# Recognition of an acidic helix and nearby loops by a nanobody

A protein surface rich in carboxylates is a difficult thing to bind. Its charged groups are well solvated, and a partner that covers them must replace the water with suitable hydrogen bonds while finding enough nonpolar surface to make the exchange worthwhile. The surface in this case belongs to spermidine N(1)-acetyltransferase from Piscirickettsia, and the binder is a nanobody. All structures and binding effects described here come from computation rather than measurement.

Target sequence: MDIYIRGYESNDAEDLHRIFSQKSVYSNTFQLPTPSLDKIIAKYQQRLEHNNQYSFVAVDKQLDQVIGESTISIPDTLRRSHSASFGIIVDENYRGQGIGSLLTCHVIDFCFNWLGKIRIELEVYSQNQAAIALYEKHGFKIEGHCKNYALYQGKYTDGYLMAKLKED

Starting nanobody: QVQLQESGGGLVQAGGSLRLSCAASGSISSIYGMGWYRQAPGKEREFVAAIYRSGTTKYADSVKGRFTISRDNAKNTVYLQMNSLKPEDTAVYYCAVLNENDVANPYWGQGTQVTVSS

Co-folded model of the target and the binder:
């Protein structure tokens, strides 16, 4: 399977709406079920216009379909400008094919080597063991346990704050 | 589960035009979009154009400005208007139906030959 990463383009919103509509995807993010295409378009348009946000997509080269996404966010606060945060989504039909690792590696390289950041952060629900394992494999460590972090199917789930620090 | 009827291929001189059609029938409740792909001899199949359920369109860079995809919702038919054809456009053109529940496995048509003579 030939998969490559490129910058987000406006036409990608259709594929991202499809991915966010998947139960495993919206359940493990802040996305509400049954997402609006117009709201997804508006969200990513605002990200394109924001100087401190960088969105990337993973593409199935043969089908030219977006199958994953990550957005890097830089805080506007000067005393936190050494850090970045990010999230990842992957099409549930492409799970187990290394796409999450590809996106994570891209984020790490982009943040450390091209943005000059020394700290990369993320938040993940405590029940999302696959994502936690992915991030630990790439050197992220749990730094915080957030009780009742988010509503999940009528009950509150905990979340973890995870971070990777640039070594050397 | 989905049946695809492609038509409109043929032989045309460089600079000419062709219009491809693809009618979809059968169990179509999970259609995310419809598109066109092409495969030249000795090459891998490549994306040409797609139209999503929403009406949004997407084009490969090599065909932007020359090809137009459109849809007749009443007929479940997509069209590819191909203008300013070049010898490089010679290929078998495949209609594809994108299944929102398994986008890695589109439903494929049998293909229609497009030949552009110099």
């Amino acid at each position: 399977m030939d998969i490559y990463i490129r910058g987000y383009e406006s036409n990608d919103a259709e594929d991202l709406h499809r991915i966010f509509s998947q139960k495993s995807v919206y359940s493990n993010t802040f996305q509400l079920p049954t997402p609006s295409l117009d709201k997804i378009i508006a969200k990513y348009q605002q990200r394109l216009e924001h100087n401190n946000q960088y969105s990337f997509v993973a593409v199935d080269k043969q089908l030219d379909q977006v199958i994953g996404e990550s957005t890097i966010s830089i805080p506007d606060t000067l005393r936190r400008s050494h850090s970045a945060s990010f999230g990842i989504i992957v099409d549930e039909n492409y799970r187990g094919q290394g796409i999450g690792s590809l996106l994570t590696c891209h984020v790490i390289d982009f943040c450390f080597n091209w943005l000059g950041k020394i700290r990369i952060e993320l938040e993940v629900y405590s029940q999302n063991q696959a994502a936690i394992a992915l991030y630990e494999k790439h050197g992220f460590k749990i730094e915080g346990h957030c009780k009742n972090y988010a509503l999940y199917q009528g009950k509150y789930t905990d979340g973890y704050l995870m971070a990777k620090l640039k070594e050397d | 589960q989905v049946q695809l009827q492609e038509s409109g291929g043929g032989l045309v001189q460089a600079g000419g035009s062709l219009r491809l059609s693809c009618a979809a029938s059968g169990s179509i409740s999970s259609i995310y979009g419809m598109g066109w792909y092409r495969q030249a001899p000795g090459k891998e199949r490549e994306f040409v154009a797609a139209i999503y359920r929403s009406g949004t369109t997407k084009y490969a860079d090599s065909v932007k400005g020359r090809f137009t995809i459109s849809r007749d919702n009443a007929k479940n038919t997509v069209y590819l208007q191909m203008n300013s054809l070049k010898p490089e456009d010679t290929a078998v053109y495949y209609c594809a139906v994108l299944n929102e529940n398994d986008v890695a496995n589109p439903y494929w048509g049998q293909g229609t030959q497009v030949t552009v003579s110099s």

Residues are numbered sequentially along each chain, not by an antibody convention. The site combines a helix bearing target D12, E14, D15 and R18 with a loop-and-strand segment, L63 to Q65, and a loop carrying N93 and Y94. In the starting model, the nanobody's CDR1 and CDR2 loops meet the helix, CDR3 reaches R18, L63, N93 and Y94, and the framework lies against L63 and D64. Each variant is compared with its parent, the best design at that point.

1. After S54→L in CDR2 and N101→G in CDR3, the predicted affinity for the target is higher. S54 offers target E14 a hydrogen bond; leucine bonds to it through the backbone and adds nonpolar contact with E14 and L37. G101 preserves the backbone bond to target N93. Elsewhere, binder Y52 gains a bond to Q65, R53 a backbone bond to E14 and T56 contact with N11, while K58 loses its bonds to D64. The added packing plausibly helps, but neither replacement is tested alone. This variant becomes the parent.

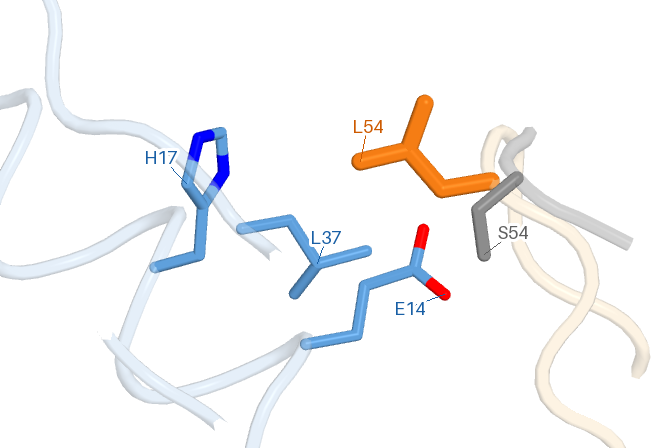
S54→L beside target E14, H17 and L37, with the old side chain gray, the new one orange and target residues blue. Here and below, any dashes link polar atoms that lie close in one sampled model; the text goes by what most predictions agree on, which may be fewer bonds.

2. Against the parent, L54→K is predicted to make the nanobody a much poorer binder. Lysine might seem a natural partner for target E14, yet it forms no salt bridge and gives up leucine's packing and backbone bond there, retaining only contact with L37. Binder R53 also loses its bond to E14, and K58 its salt bridge with D12. Position 54 appears to benefit more from nonpolar fit than from opposite charge.

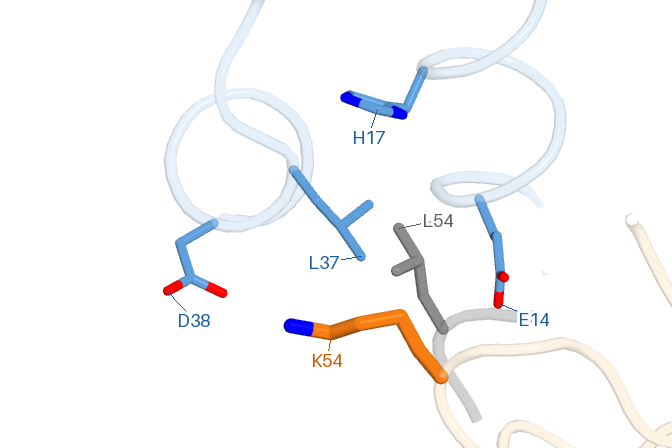
L54→K with target E14, H17, L37 and D38.

3. Consider T56→S in CDR2 with L98→V and A104→P in CDR3, which together sharply worsen predicted binding. In the parent, T56 hydrogen-bonds to target E14 and rests against N11 and E14, L98 grazes Q65, and A104 lies against Y94. The variant has no reliable docking geometry, so its contacts cannot be read. Serine lacks threonine's methyl group and proline restricts the backbone, but the cause is not isolated.

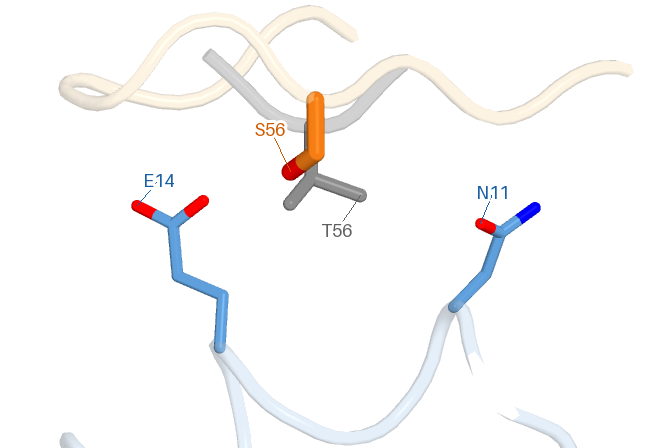
T56→S overlaid on the parent's pose, with target N11 and E14.

4. The interaction made by the variant carrying L54→K and T56→N is computed to lose much of the parent's strength. Both replacements alter CDR2 residues that hold target E14 by packing and hydrogen bonding, and no dependable complex emerges. Since K54 alone already carries a large predicted penalty, little can be learned about asparagine at 56.

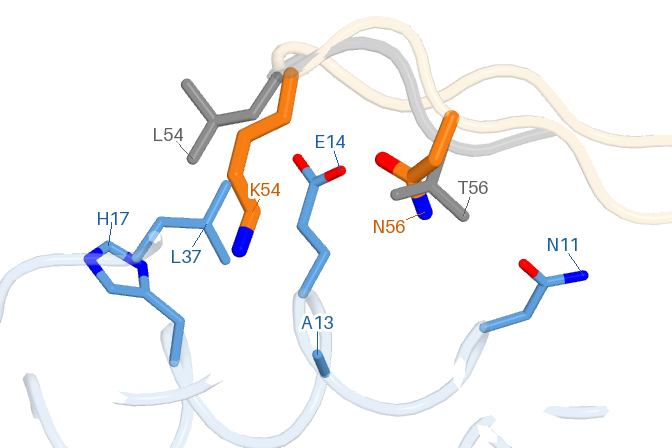
L54→K and T56→N overlaid on the parent's pose, near target N11, E14 and L37.

5. With Y32→K in CDR1 and A104→V in CDR3 in place, predicted binding falls steeply. Y32 lies across target E14, D15 and R18, hydrogen-bonding to the helix backbone and to D15. Lysine lacks its flat ring and would bring positive charge near R18, while valine adds bulk where alanine meets target Y94. Either could be responsible, and the variant's placement is too uncertain to decide.

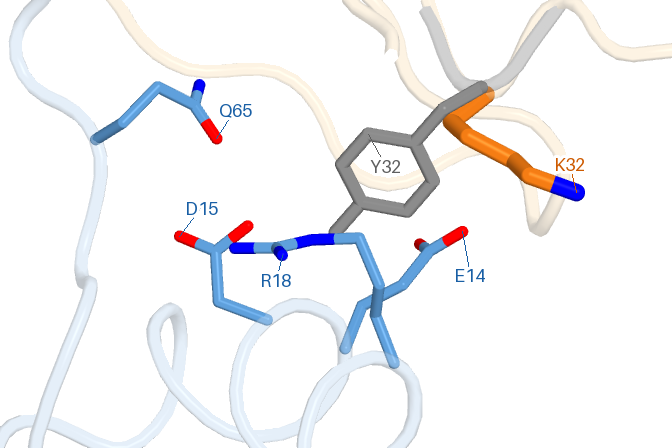
Y32→K overlaid on the parent's pose, with target E14, D15, R18 and Q65.

6. For Y52→F in CDR2 with L98→H in CDR3, modelled binding deteriorates greatly relative to the parent. Y52 rests against target E14 and Q65 and hydrogen-bonds to Q65. Phenylalanine keeps the ring but lacks the hydroxyl, and histidine puts a polar ring where leucine only brushes Q65. Loss of the hydroxyl is a reasonable suspect, though with paired replacements and no trustworthy pose it remains a conjecture.

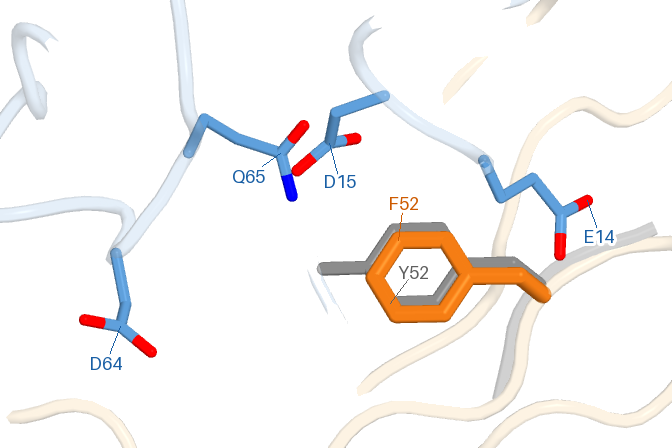
Y52→F overlaid on the parent's pose, with target E14, D15, D64 and Q65.

7. After N99→S in CDR3, the predicted affinity is far lower. N99 has no persistent contact with the target, yet the variant cannot be docked with confidence. The contacts do not explain this result; asparagine may help maintain the shape of CDR3.

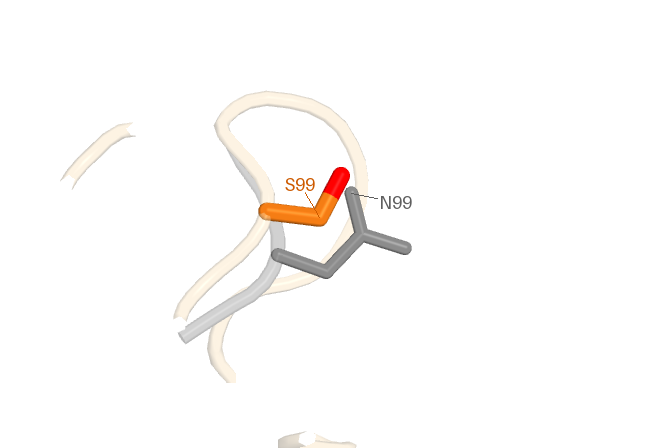
N99→S, with no target residue near enough to be drawn.

8. Against the parent, L98→I with A104→V is predicted to leave a far poorer binder. Both introduce β-branched side chains into CDR3, one at the fringe of target Q65 and the other against Y94, and the model settles on no clear pose. Branching near the backbone could distort the loop or crowd Y94. V104 also occurs in variant 5, but is never tested by itself.

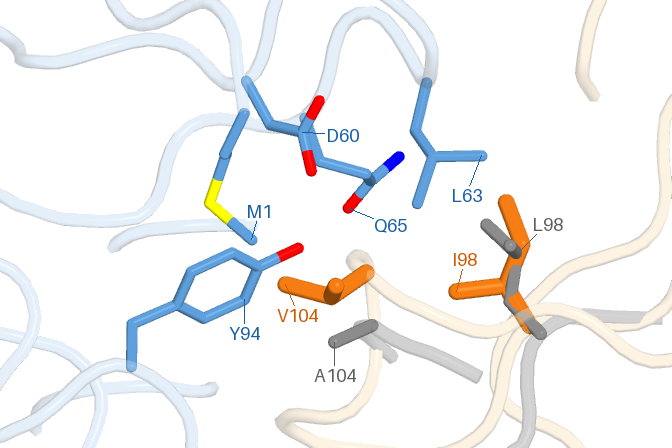
A104→V and L98→I overlaid on the parent's pose, near target L63, Q65 and Y94.

9. Consider G101→W, which greatly weakens binding in the prediction. Position 101 bonds to target N93 through its backbone, whether it holds asparagine or glycine, so the bond needs no large side chain. With tryptophan, the complex is no longer well defined. The indole may be too bulky for the loop's approach to N93.

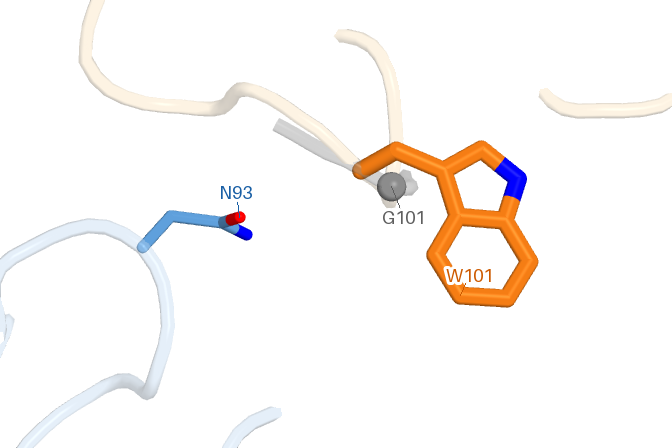
G101→W overlaid on the parent's pose, beside target N93.

10. The interaction made by the G33→N variant is predicted to lose considerable strength against the parent. G33, next to Y32 in CDR1, makes no steady contact with the target, and the variant yields no credible pose. No particular contact accounts for the loss. In this parent, an added side chain may disturb the neighbouring loops.

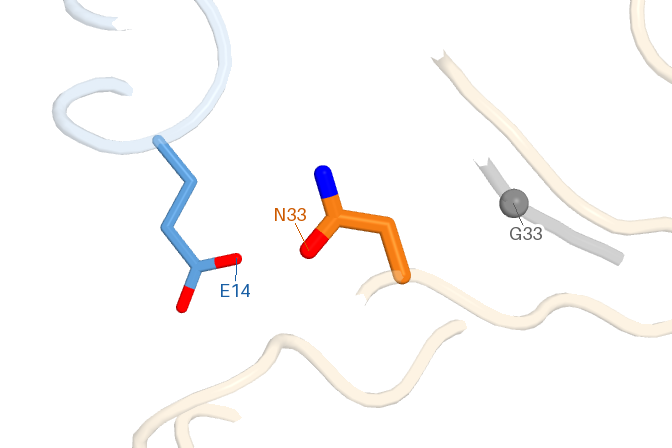
G33→N near target E14.

11. With L54→W, T56→Q and G101→Y in place, computed binding falls a long way. All three enlarge residues at the interface, two around target E14 and one at N93, and the nanobody's position becomes uncertain. Crowding is a plausible reading, consistent with tryptophan at 101, but no single replacement can be blamed.

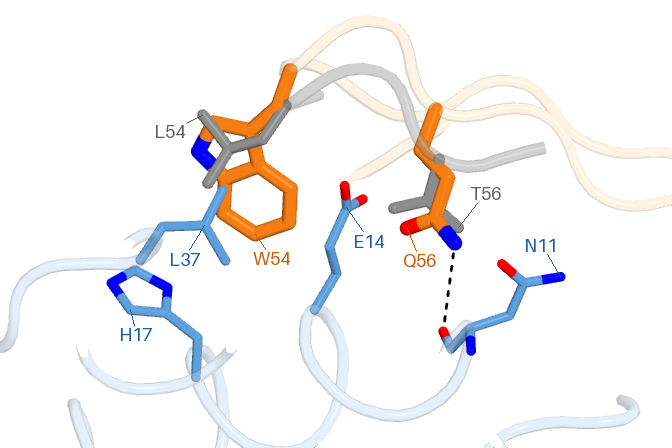
L54→W and T56→Q with target N11, E14, H17 and L37.

12. For T57→I in CDR2, predicted binding improves relative to the parent. Threonine only skims target N11, whereas I57 makes a backbone hydrogen bond to it. The isoleucine side chain cannot form such a bond itself, so its effect is probably indirect, perhaps a small adjustment of the main chain. The variant becomes the new parent.

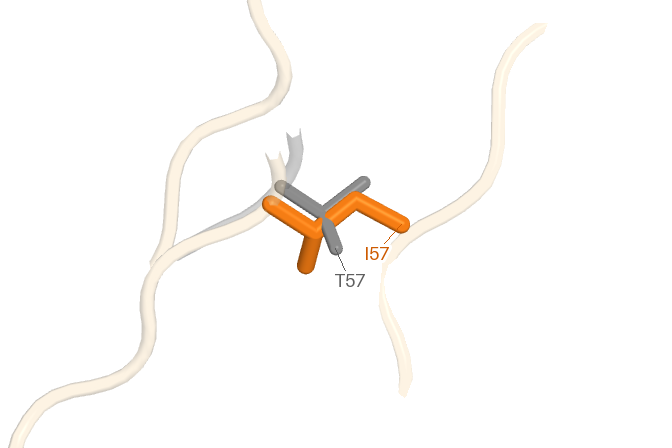
T57→I, with no target residue close enough to appear.

13. After L54→F and G55→S, the modelled affinity is much lower. Phenylalanine puts a rigid ring where leucine fits against target E14 and L37, and serine replaces a glycine at the margin of E14. No convincing complex is obtained. Either the ring fits poorly or this part of CDR2 resists the change at 55; the pair does not separate these explanations.

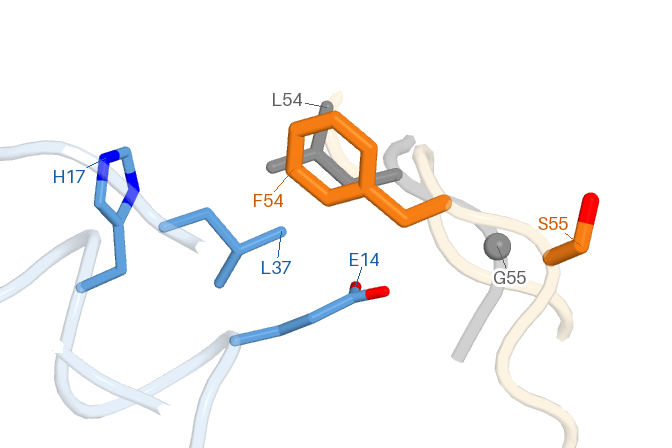
L54→F and G55→S with target E14, H17 and L37.

14. Against the parent, L54→G is predicted to leave the nanobody a far weaker binder. Glycine keeps the backbone bond to target E14 but loses the packing against E14 and L37, and binder I57 no longer bonds to N11. The backbone bond at 54 thus seems insufficient by itself. Leucine probably contributes both by covering target surface and by steadying CDR2.

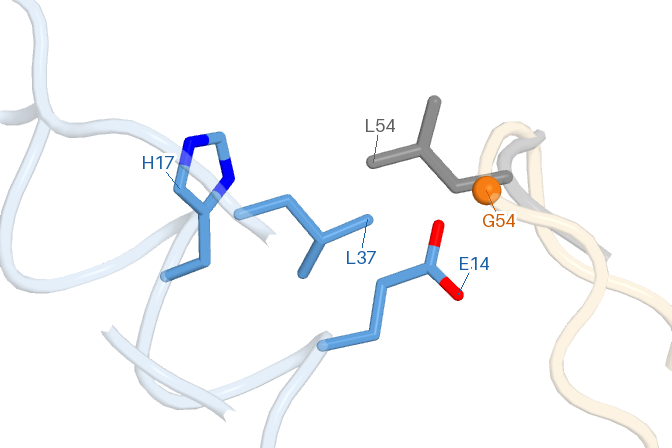
L54→G with target E14, H17 and L37.

15. Consider G33→N in CDR1 with L98→M and D102→N in CDR3, which together improve predicted binding. Methionine, long and unbranched, reaches target L63, where leucine only grazes Q65. N33 lightly touches Q65, and N102 removes a negative charge near an acidic target while loosening contact with N93. Binder Y52 gains packing and a hydrogen bond with D15, although Y32 loses its packing against E14, and R53 and I57 lose their backbone bonds to E14 and N11. The credit cannot be divided. G33→N is strongly unfavorable alone in variant 10, so its effect evidently depends on the surrounding sequence. All three replacements pass into the new parent.

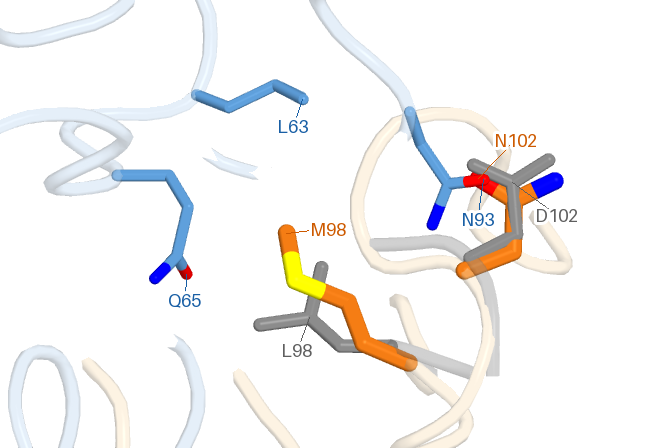
L98→M and D102→N with target L63, Q65 and N93.

16. The interaction made by the variant with R53→H, G55→N and M98→Q is predicted to keep roughly the parent's strength. Positions 53 and 55 remain at the periphery of target E14. Glutamine trades methionine's contact with L63 for a hydrogen bond to Q65, and binder Y32 gains a bond to R18. These gains and losses may offset one another, and the parent is retained.

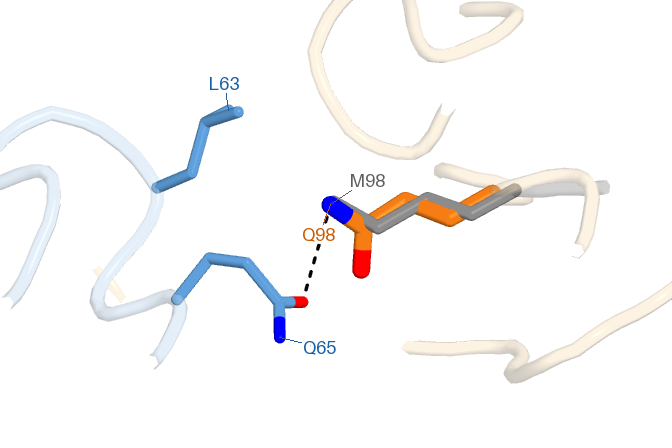
M98→Q with target L63 and Q65.

17. With Y32→S in place, predicted binding falls. Serine has a hydroxyl but lacks tyrosine's reach: the bonds to target D15 and to the backbone of E14 and D15 disappear, and contact with R18 becomes slight. A new bond from binder N33 to Q65 does not compensate. The ring appears both to cover R18 and to deliver the hydroxyl to the helix.

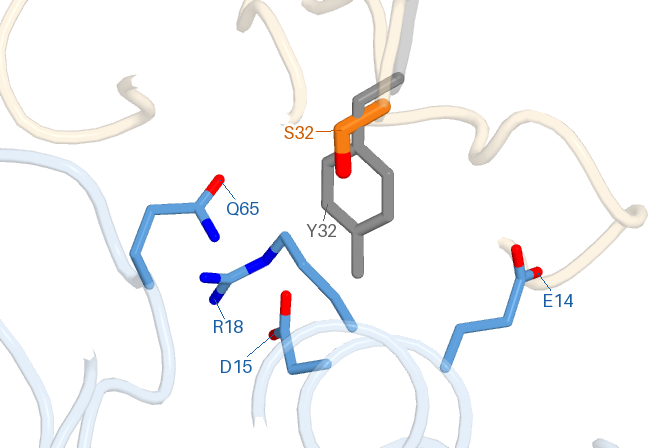
Y32→S with target E14, D15, R18 and Q65.

18. For Y52→N, N102→S and V103→L, computed binding deteriorates severely relative to the parent. Asparagine removes the ring that lies against target E14 and D15 and is probably too short to keep the bond to D15. Leucine enlarges the residue fitted against R18 and Q65, while position 102 has little contact with N93 to lose. Without a reliable pose, the individual effects remain unresolved.

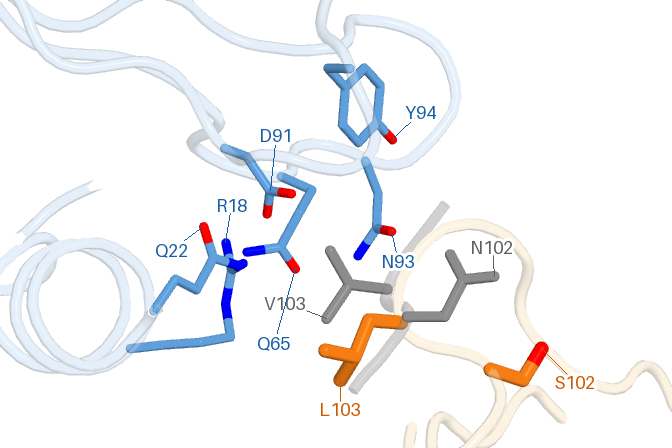
V103→L and N102→S overlaid on the parent's pose, near target R18, Q65, N93 and Y94.

The best design overall is variant 15, which carries G33→N, S54→L, T57→I, L98→M, N101→G and D102→N. It is predicted to bind far better than the starting nanobody, and its interface is modelled with confidence.

Final nanobody: QVQLQESGGGLVQAGGSLRLSCAASGSISSIYNMGWYRQAPGKEREFVAAIYRLGTIKYADSVKGRFTISRDNAKNTVYLQMNSLKPEDTAVYYCAVMNEGNVANPYWGQGTQVTVSS

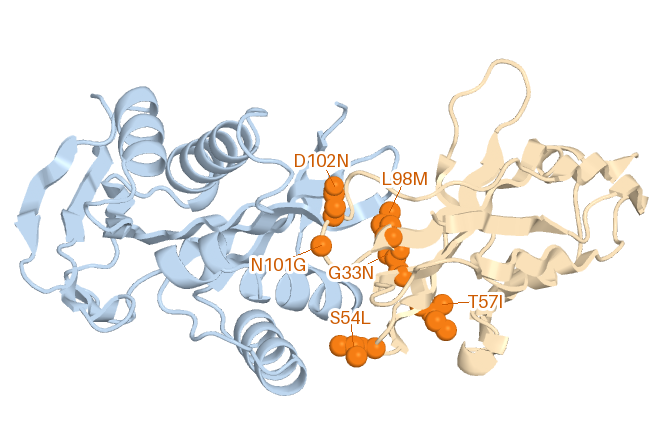
The final complex, with the target pale blue, the binder pale orange and the side chains that differ from the start as orange spheres.

The predictions favor a binder that meets the acidic helix with hydroxyl groups and closely fitted hydrocarbon. Tyrosines at 32 and 52 bond to target D15, T56 bonds to E14, and leucine at 54 spans E14 and L37. Positive charge has a place at K58, which pairs with D12 and D15 despite lying near target R6. Isoleucine is favored at 57, apparently for an indirect reason.

Target L63 provides a nonpolar anchor for binder Y37, P106, W108 and M98, with F47 against neighbouring D64; glutamine at 98 also appears tolerable. In CDR3, the favored design keeps compact residues: G101 at N93, V103 at R18 and Q65, and A104 at Y94. The clearest things to avoid are lysine or glycine at 54, serine in place of Y32 or N99, and tryptophan at 101. Changes at 52, 56, 103 and 104 warrant caution, though they are tested only in combinations, and asparagine at 33 is supported only alongside I57, M98 and N102.